Interviewer: The target is a RAMA domain-containing protein from Pseudonocardiaceae: MNQLDLADSDYDRVMLLARAWQVSGGEAVRRLLDHFVREVGTPAAGQEPADDGVPIYADYGGERVEARYHKATKRVDITSGVLAGRSYKSPSGAAMGVVQALNPNVHNNRNGWSFWFIAENGEALQTIRP
The starting nanobody, numbered sequentially, is: QVQLQESGGGLVQAGGSLRLSCAASGRTGIIYSMGWFRQAPGKEREFVAAIIRRDGRTKYVDSVKGRFTISRDNSKNTVYLEMNSLKPEDTAVYYCGAAFGAGGGNYGENDFDYWGQGTQVTVSS

The two are predicted to dock like this:
């Protein structure tokens, strides 16, 4: 239950999108923010074949974190748990994000190529590193 | 939070043996693996051995294979490093580390979340 002051033209544009998407204004803002966060690694490299990415996982601190690794961009999108929806430029960025979120009192520097494992065969992500 | 306490270091003649212990306390149930690193003066910290808590799989640096054995006692949250046929080159401060996640096949220093204070091992010729 929060308020945000918007210029009239910005309000109108948000509400136009909300109507087009058949969602609330708040949901429209959430989608815009999610899109902006994904701008550097948009899930819609949409001119390419549908690419859900390689399913990967990490077990960290007793939690299994599932994600998708996209070979073309090297991006990692987390798909499970409290971190679901977060997107990162690289496997190492994603690993650092997981450690920061799940164990914030330790250094979070990790090699993502050995932190993540391929769901299909259980091998470290480094085995398909370009 | 995890605390690690090493013990068992000391001075030994070349060819001798030592057994290091590392006891973990705190949130030990979520530790994925424990391992040993060592640091000689003027050198970087070097991986020695690690053991996966759940299944007991081990890995060793080549220079200690056949001489060192890592083992675990999960009921005591303790890992051991049995060091046999010690050489002056094994002289270092030995550190115990605990990792909350798998490090693939690459046991790098940064894959470990918590460290002990270290125990000195000195091998005289």
């Amino acid at each position: 239950m929060n308020q945000l002051d918007l210029a009239d033209s910005d309000y109108d544009r948000v509400m136009l999108l909300a109507r087009a998407w058949q969602v609330s204004g708040g949901e429209a803002v959430r989608r815009l923010l999610d899109h902006f966060v994904r701008e550097v690694g948009t899930p819609a490299a949409g001119q390419e074949p549908a690419d859900d990415g390689v399913p990967i996982y990490a077990d960290y601190g007793g939690e299994r974190v599932e994600a998708r690794y996209h070979k073309a961009t090297k991006r990692v999108d987390i798909t499970s748990g409290v971190l679901a929806g977060r997107s990162y430029k690289s496997p190492s960025g994603a690993a650092m994000g997981v450690v920061q979120a799940l164990n914030p009192n330790v250094h979070n520097n990790r090699n993502g190529w050995s932190f993540w494992f391929i769901a299909e065969n259980g091998e470290a992500l480094q085995t398909i590193r370009p | 939070q995890v605390q690690l306490q090493e013990s068992g270091g000391g001075l030994v003649q070349a060819g001798g043996s030592l057994r290091l212990s590392c006891a973990a306390s705190g949130r030990t149930g979520i530790i994925y693996s424990m391992g040993w690193f060592r640091q000689a003066p003027g050198k970087e910290r070097e991986f020695v051995a690690a053991i996966i808590r759940r299944d007991g799989r081990t890995k060793y640096v080549d220079s200690v294979k056949g001489r060192f054995t890592i083992s675990r006692d999960n009921s005591k949250n303790t890992v051991y490093l049995e060091m046999n046929s010690l050489k002056p080159e094994d002289t270092a401060v030995y550190y115990c580390g605990a990792a909350f996640g798998a490090g693939g096949g690459n046991y790098g220093e940064n894959d470990f979340d918590y460290w002990g204070q270290g125990t000195q091992v000195t091998v005289s010729s």

Designer: All structures and outcomes here are computed predictions, not measurements.

Interviewer: True or false: the N106H, N110T, F112Q mutant would outperform the starting nanobody.

Designer: False, it is predicted to bind worse. In the binder's CDR3, position 106 makes no lasting contact either way. T110 keeps a backbone hydrogen bond to target R110 but stops packing on target H107, and Q112 loses the backbone bond to H107. Those losses may explain the drop.

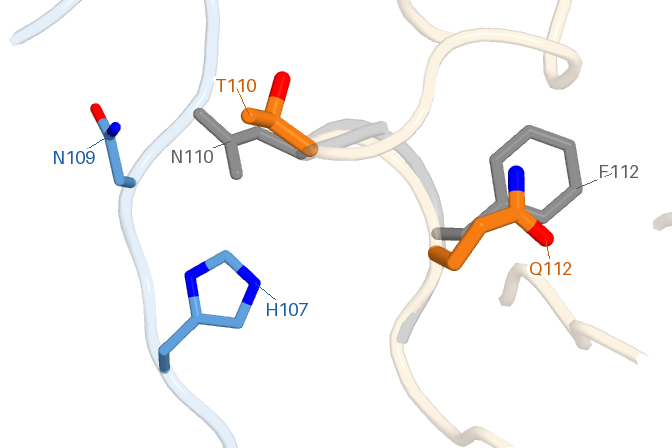
N110T and F112Q near target H107 and N109, with old side chains gray, new ones orange and target residues blue. Throughout, dashed lines are the polar contacts of just the one model drawn; the text follows the consensus of the predictions, so the two can differ.

Interviewer: Do F100R and A102V weaken binding?

Designer: Yes, sharply, in the prediction, which gives no reliable pose. Both sit in CDR3. F100 ordinarily lies against target Y60, G61 and N103, and A102 against target F117. A charge or a branched side chain may fit poorly there.

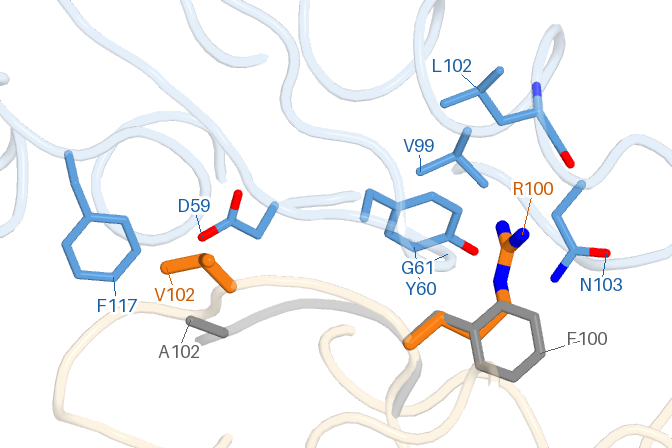
F100R and A102V laid onto the earlier pose, near target Y60, G61 and F117.

Interviewer: How would binding shift with I30N and G56S?

Designer: It would probably strengthen, so this becomes the parent sequence. In CDR1, N30 still touches target G61 but leaves G62, while CDR2 position 56 stays off the target. Binder D113 loses a hydrogen bond to target N103. These contacts don't explain the gain.

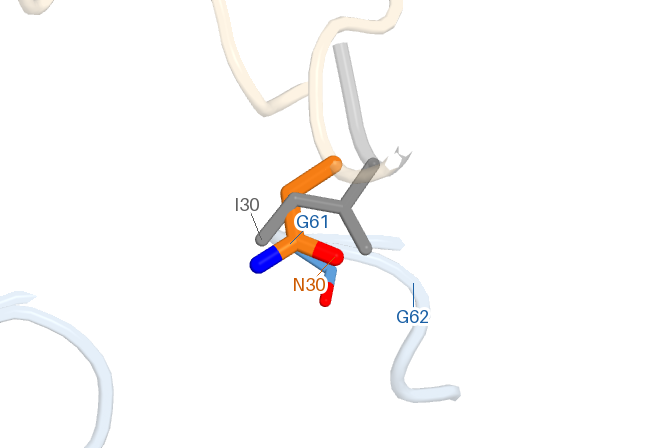
I30N beside target G61 and G62.

Interviewer: Is the G104L, D113L mutant better, worse or the same as the parent sequence?

Designer: Predicted to be far worse, with no dependable pose. In the parent's CDR3, G104 bonds backbone to backbone with target S114, while D113 hydrogen-bonds to target Y60 and forms a salt bridge with target R110. Leucine's side chain can make neither of D113's bonds, and might crowd position 104.

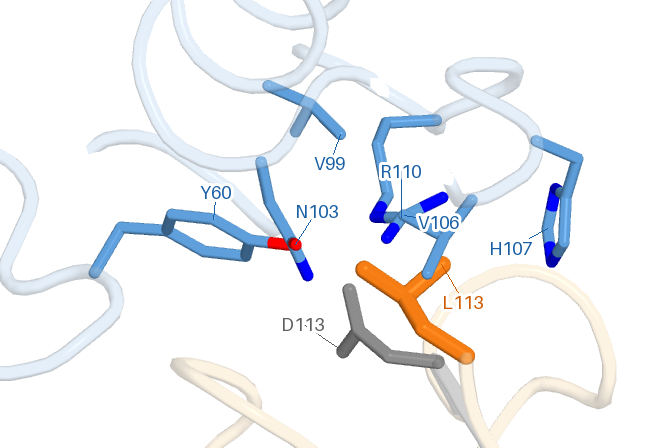
D113L laid onto the earlier pose, near target Y60, V106 and R110.

Interviewer: Would you expect G101N, G104Y and F112Y to loosen the hold?

Designer: Yes, the modelled hold loosens. Where glycine only grazed the target, N101 packs on target Y60 and F115 and bonds to target R110. But Y104 loses the bond to target S114, Y112 only brushes target H107, and binder A102 trades target F117 for D59. The losses apparently outweigh the gains.

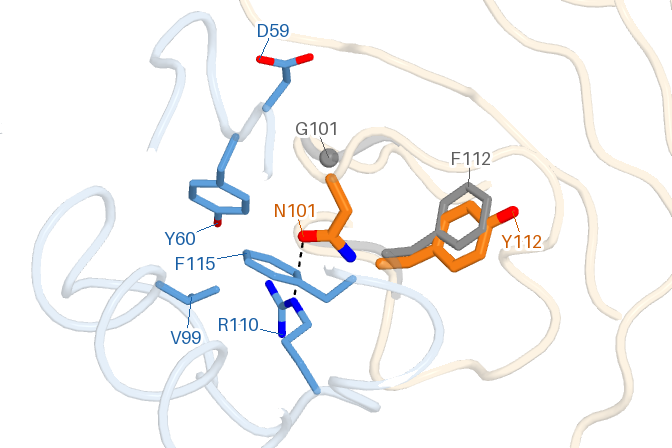
G101N and F112Y near target Y60, R110 and F115.

Interviewer: Estimate whether F100L, G104R and Y114A improve, impair or maintain binding.

Designer: They likely impair it badly, and no trustworthy pose emerges. Alanine cannot reproduce binder Y114's hydrogen bond to target N103 and offers little to pack on target V106. F100's ring also goes, and 104 gains bulk, so blame is hard to assign.

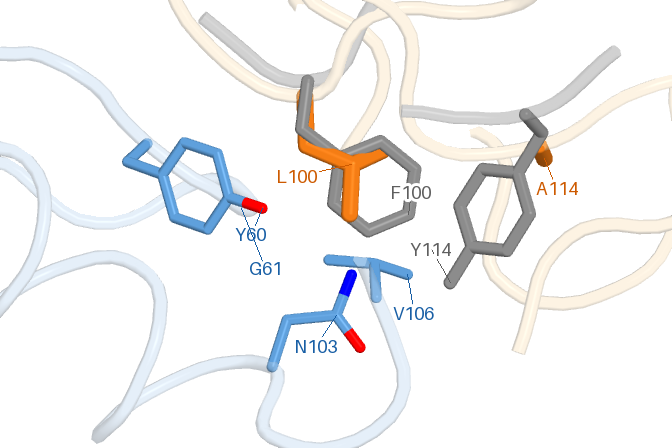
F100L and Y114A near target Y60, G61, N103 and V106.

Interviewer: True or false: N30I, S56G and A102I would outperform the parent sequence.

Designer: False, predicted binding falls steeply. Two replacements restore starting residues, with I30 regaining target G62. I102 touches target F117 just as alanine did. Undoing the earlier gain probably costs something, and isoleucine may add to that, though the contacts don't show how.

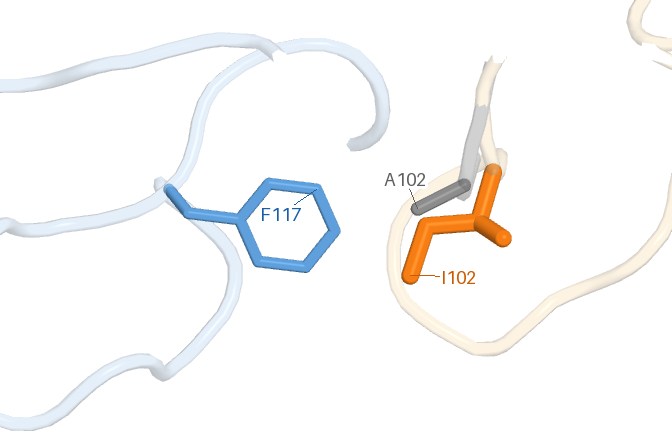
A102I beside target F117.

Interviewer: Do F100M, G101Q and D113E weaken binding?

Designer: Yes, greatly, in a prediction that finds no convincing pose. All three binder positions lie near target Y60, so losing a ring, filling a glycine site and lengthening the acid together may disturb that patch.

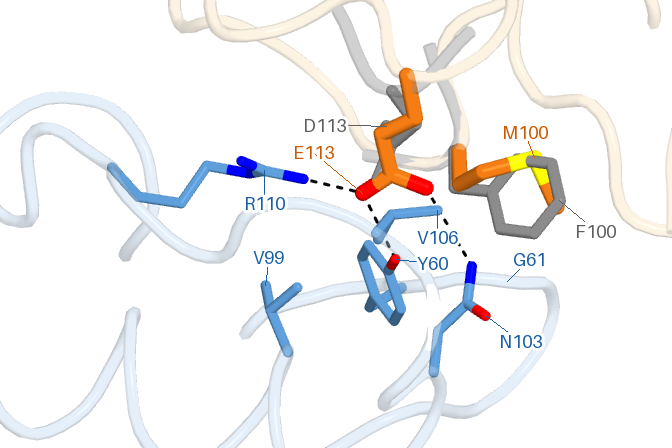
D113E and F100M near target Y60, G61 and R110.

Interviewer: How would binding shift with G103A and G104A?

Designer: It would probably strengthen, and both are carried forward. A103 still only skims the target. A104 keeps the backbone bond to target S114 and adds packing on S114, F117 and A124, while binder A102 gains a backbone bond with target D59. The methyl groups may fill space or steady the loop.

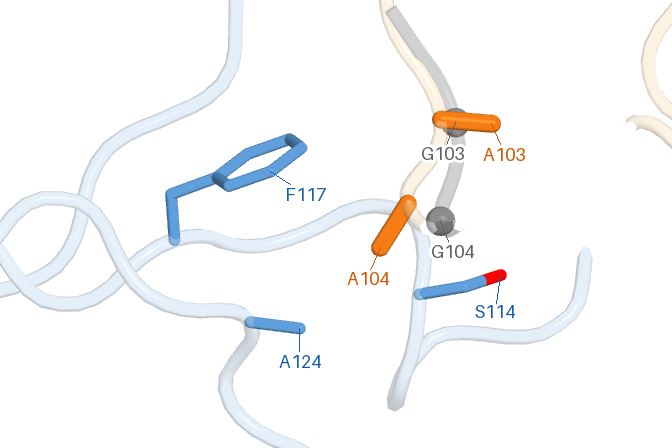
G104A and G103A near target S114, F117 and A124.

Interviewer: Is A104N, N110W, D111W better, worse or the same?

Designer: Far worse, by prediction, and the pose moves. N104 retains only target F117, W110 swaps its bond to target R110 for packing on N109, and W111 makes no stable contact. Binder A102 also loses target D59. The larger side chains may dislodge CDR3 from its backbone bonds.

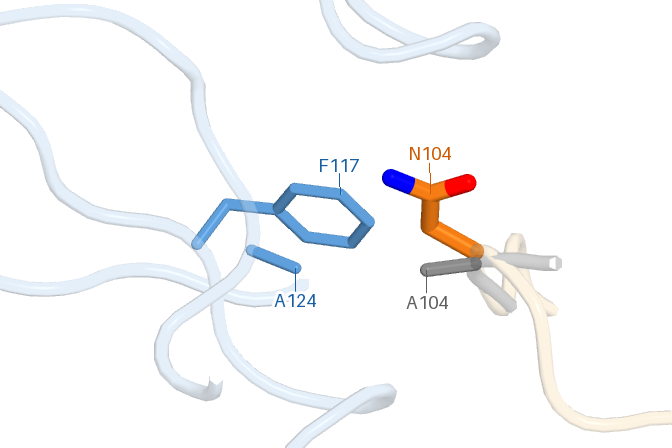
A104N near target F117 and A124, with the old binder laid onto the new pose.

Interviewer: Would you expect A102R, A104G and G108S to loosen the hold?

Designer: No, the modelled hold tightens, giving a new parent sequence. R102 keeps alanine's contacts with target D59 and F117 and adds hydrogen bonds to target Y57 and the G122 backbone, despite the like charge of target R64 nearby. G104 sheds packing but still bonds to target S114, and S108 stays clear. Arginine's reach and polar tip plausibly help, though it isn't tested alone.

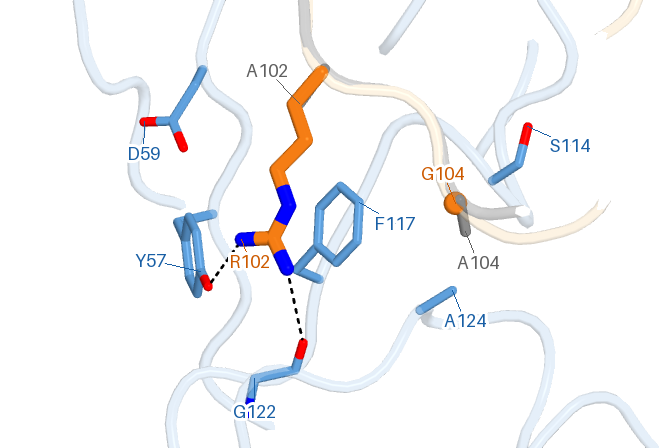
A102R and A104G near target Y57, D59, S114, F117 and G122.

Interviewer: Estimate whether N110Q and D113E improve, impair or maintain binding.

Designer: They likely maintain it, and the parent sequence stays. E113 preserves the bond to target Y60 and the salt bridge to target R110, so glutamate alone probably doesn't explain the earlier collapse. Q110 adds a backbone bond to target H107, and binder R102 a salt bridge with target D59, without evident benefit.

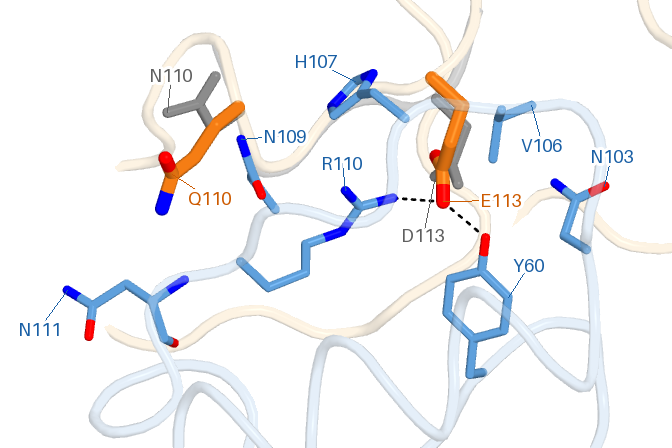
D113E and N110Q near target Y60, H107 and R110.

Interviewer: True or false: G101F, R102I and N110R would outperform the parent sequence.

Designer: False, the mutant is predicted to be much weaker. F101 gains packing on target Y60, R110 and F115, and the binder's new R110 bonds to target N109. But I102 loses all of arginine's hydrogen bonds, which the added contacts seemingly cannot offset.

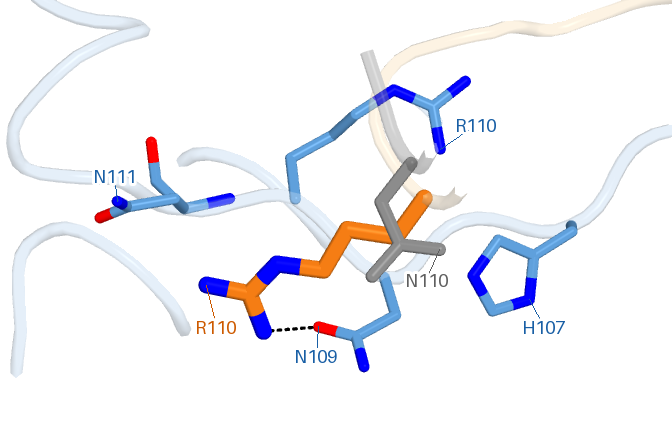
N110R near target N109, R110 and N111.

Interviewer: Do A103M and G104A weaken binding?

Designer: No, predicted binding looks unaffected, and neither is kept. M103 now packs on target S114 and F115, and A104 on S114 and F117, with its backbone bond intact. Binder R102 trades its bond to target G122 for a salt bridge with D59. Extra packing here brings no apparent net gain.

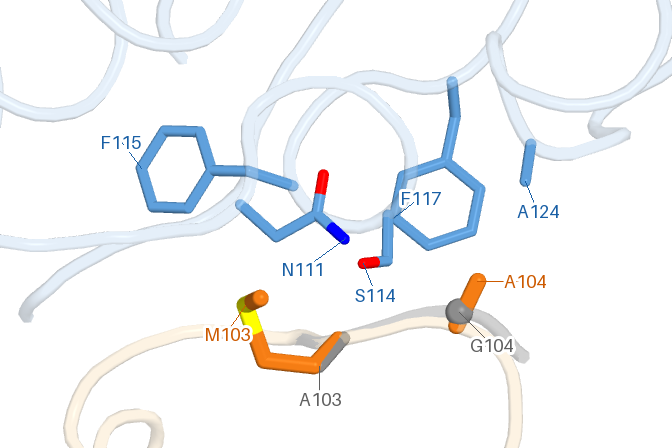
G104A and A103M near target S114, F115 and F117.

Interviewer: How would binding shift with R102F and G104V?

Designer: It would likely weaken greatly. Both touch target F117, but F102 loses the bonds to target Y57, D59 and G122, and V104 the bond to S114. Hydrophobic contact seems a poor substitute for them.

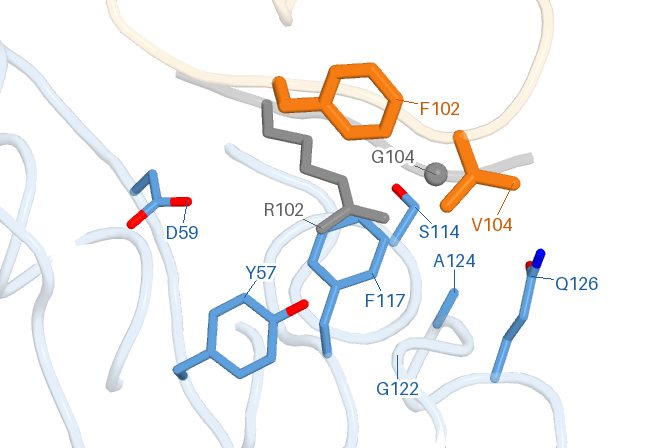
R102F and G104V near target Y57, D59, S114 and F117.

Interviewer: Is G101W, A103R better, worse or the same?

Designer: Much worse, as modelled. W101 packs on target Y60, R110 and F115, and R103 bonds to target S114, yet binder R102 loses its backbone bond with target D59. Bulk on either side may push it out of position.

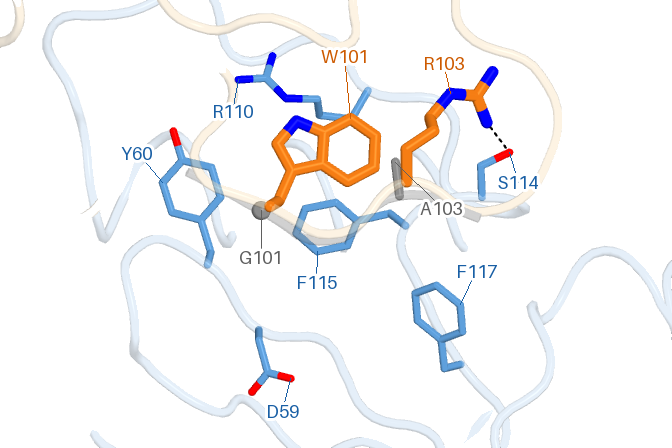
G101W and A103R near target D59, Y60, S114 and F115.

Interviewer: Would you expect N110R, D113G and Y114M to loosen the hold?

Designer: Yes, the predicted hold loosens drastically, leaving no credible pose. Glycine removes the acid that pairs with target R110, and methionine lacks tyrosine's hydroxyl for bonding to target N103. Arginine at binder 110 also adds positive charge near target R110.

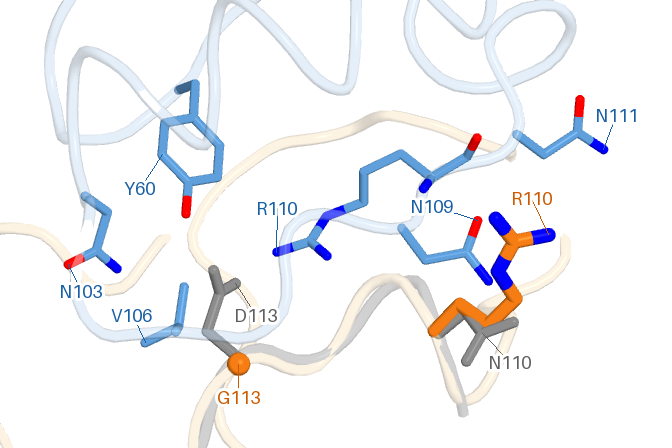
D113G and N110R laid onto the earlier pose, near target Y60 and R110.

Interviewer: Estimate whether F100V and N110D improve, impair or maintain binding.

Designer: They likely maintain it, and the parent sequence stands. V100 loses target N103 but keeps the packing on Y60 and G61 and the backbone bond with G61, so a ring seems dispensable. D110 still bonds to target R110 and adds a bond to N109.

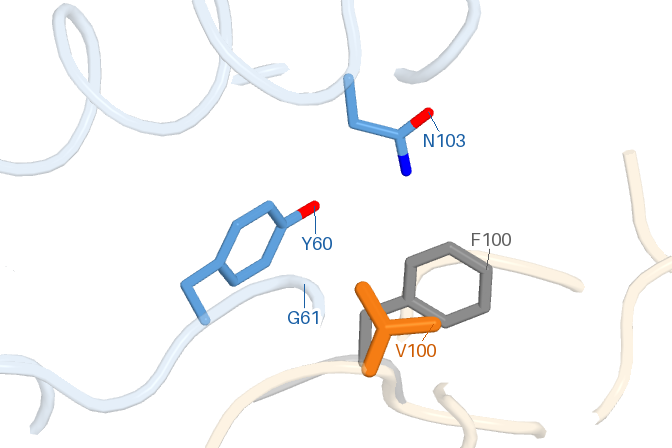
F100V near target Y60, G61 and N103, with the old binder laid onto the new pose.

Interviewer: Which design comes out best?

Designer: The one carrying I30N, G56S, A102R, G103A and G108S, predicted to bind far better than the start, with a confidently modelled interface: QVQLQESGGGLVQAGGSLRLSCAASGRTGNIYSMGWFRQAPGKEREFVAAIIRRDSRTKYVDSVKGRFTISRDNSKNTVYLEMNSLKPEDTAVYYCGAAFGRAGGNYSENDFDYWGQGTQVTVSS

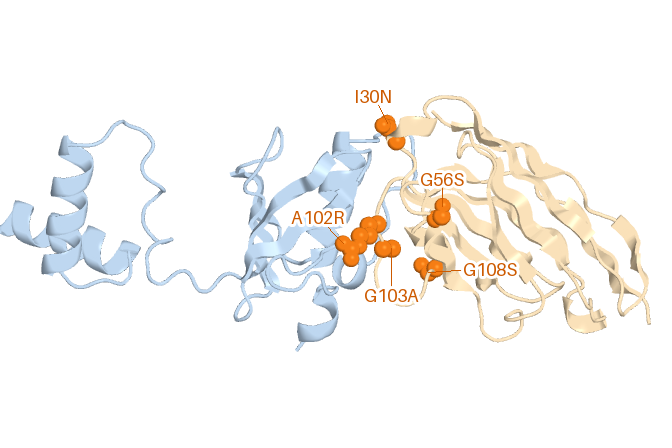
The final complex, target pale blue and binder pale orange, with changed side chains as orange spheres.

Interviewer: What does this target want from a binder?

Designer: The predictions favor a CDR3 whose backbone bonds to target G61, D59, S114 and R110, from binder positions 100, 102, 104 and 110. They favor a hydrophobic residue at 100 against target Y60, arginine at 102 reaching target Y57 and G122, aspartate or glutamate at 113 pairing with target R110, and tyrosine at 114 beside target N103 and V106. Position 110 tolerates asparagine, glutamine or aspartate.

Although the replacements come in groups, the pattern favors keeping glycine at 101 and glycine or alanine at 104, and avoiding large hydrophobic residues at 102 or loss of the acid at 113. Added packing that costs backbone hydrogen bonds tends to lower predicted binding.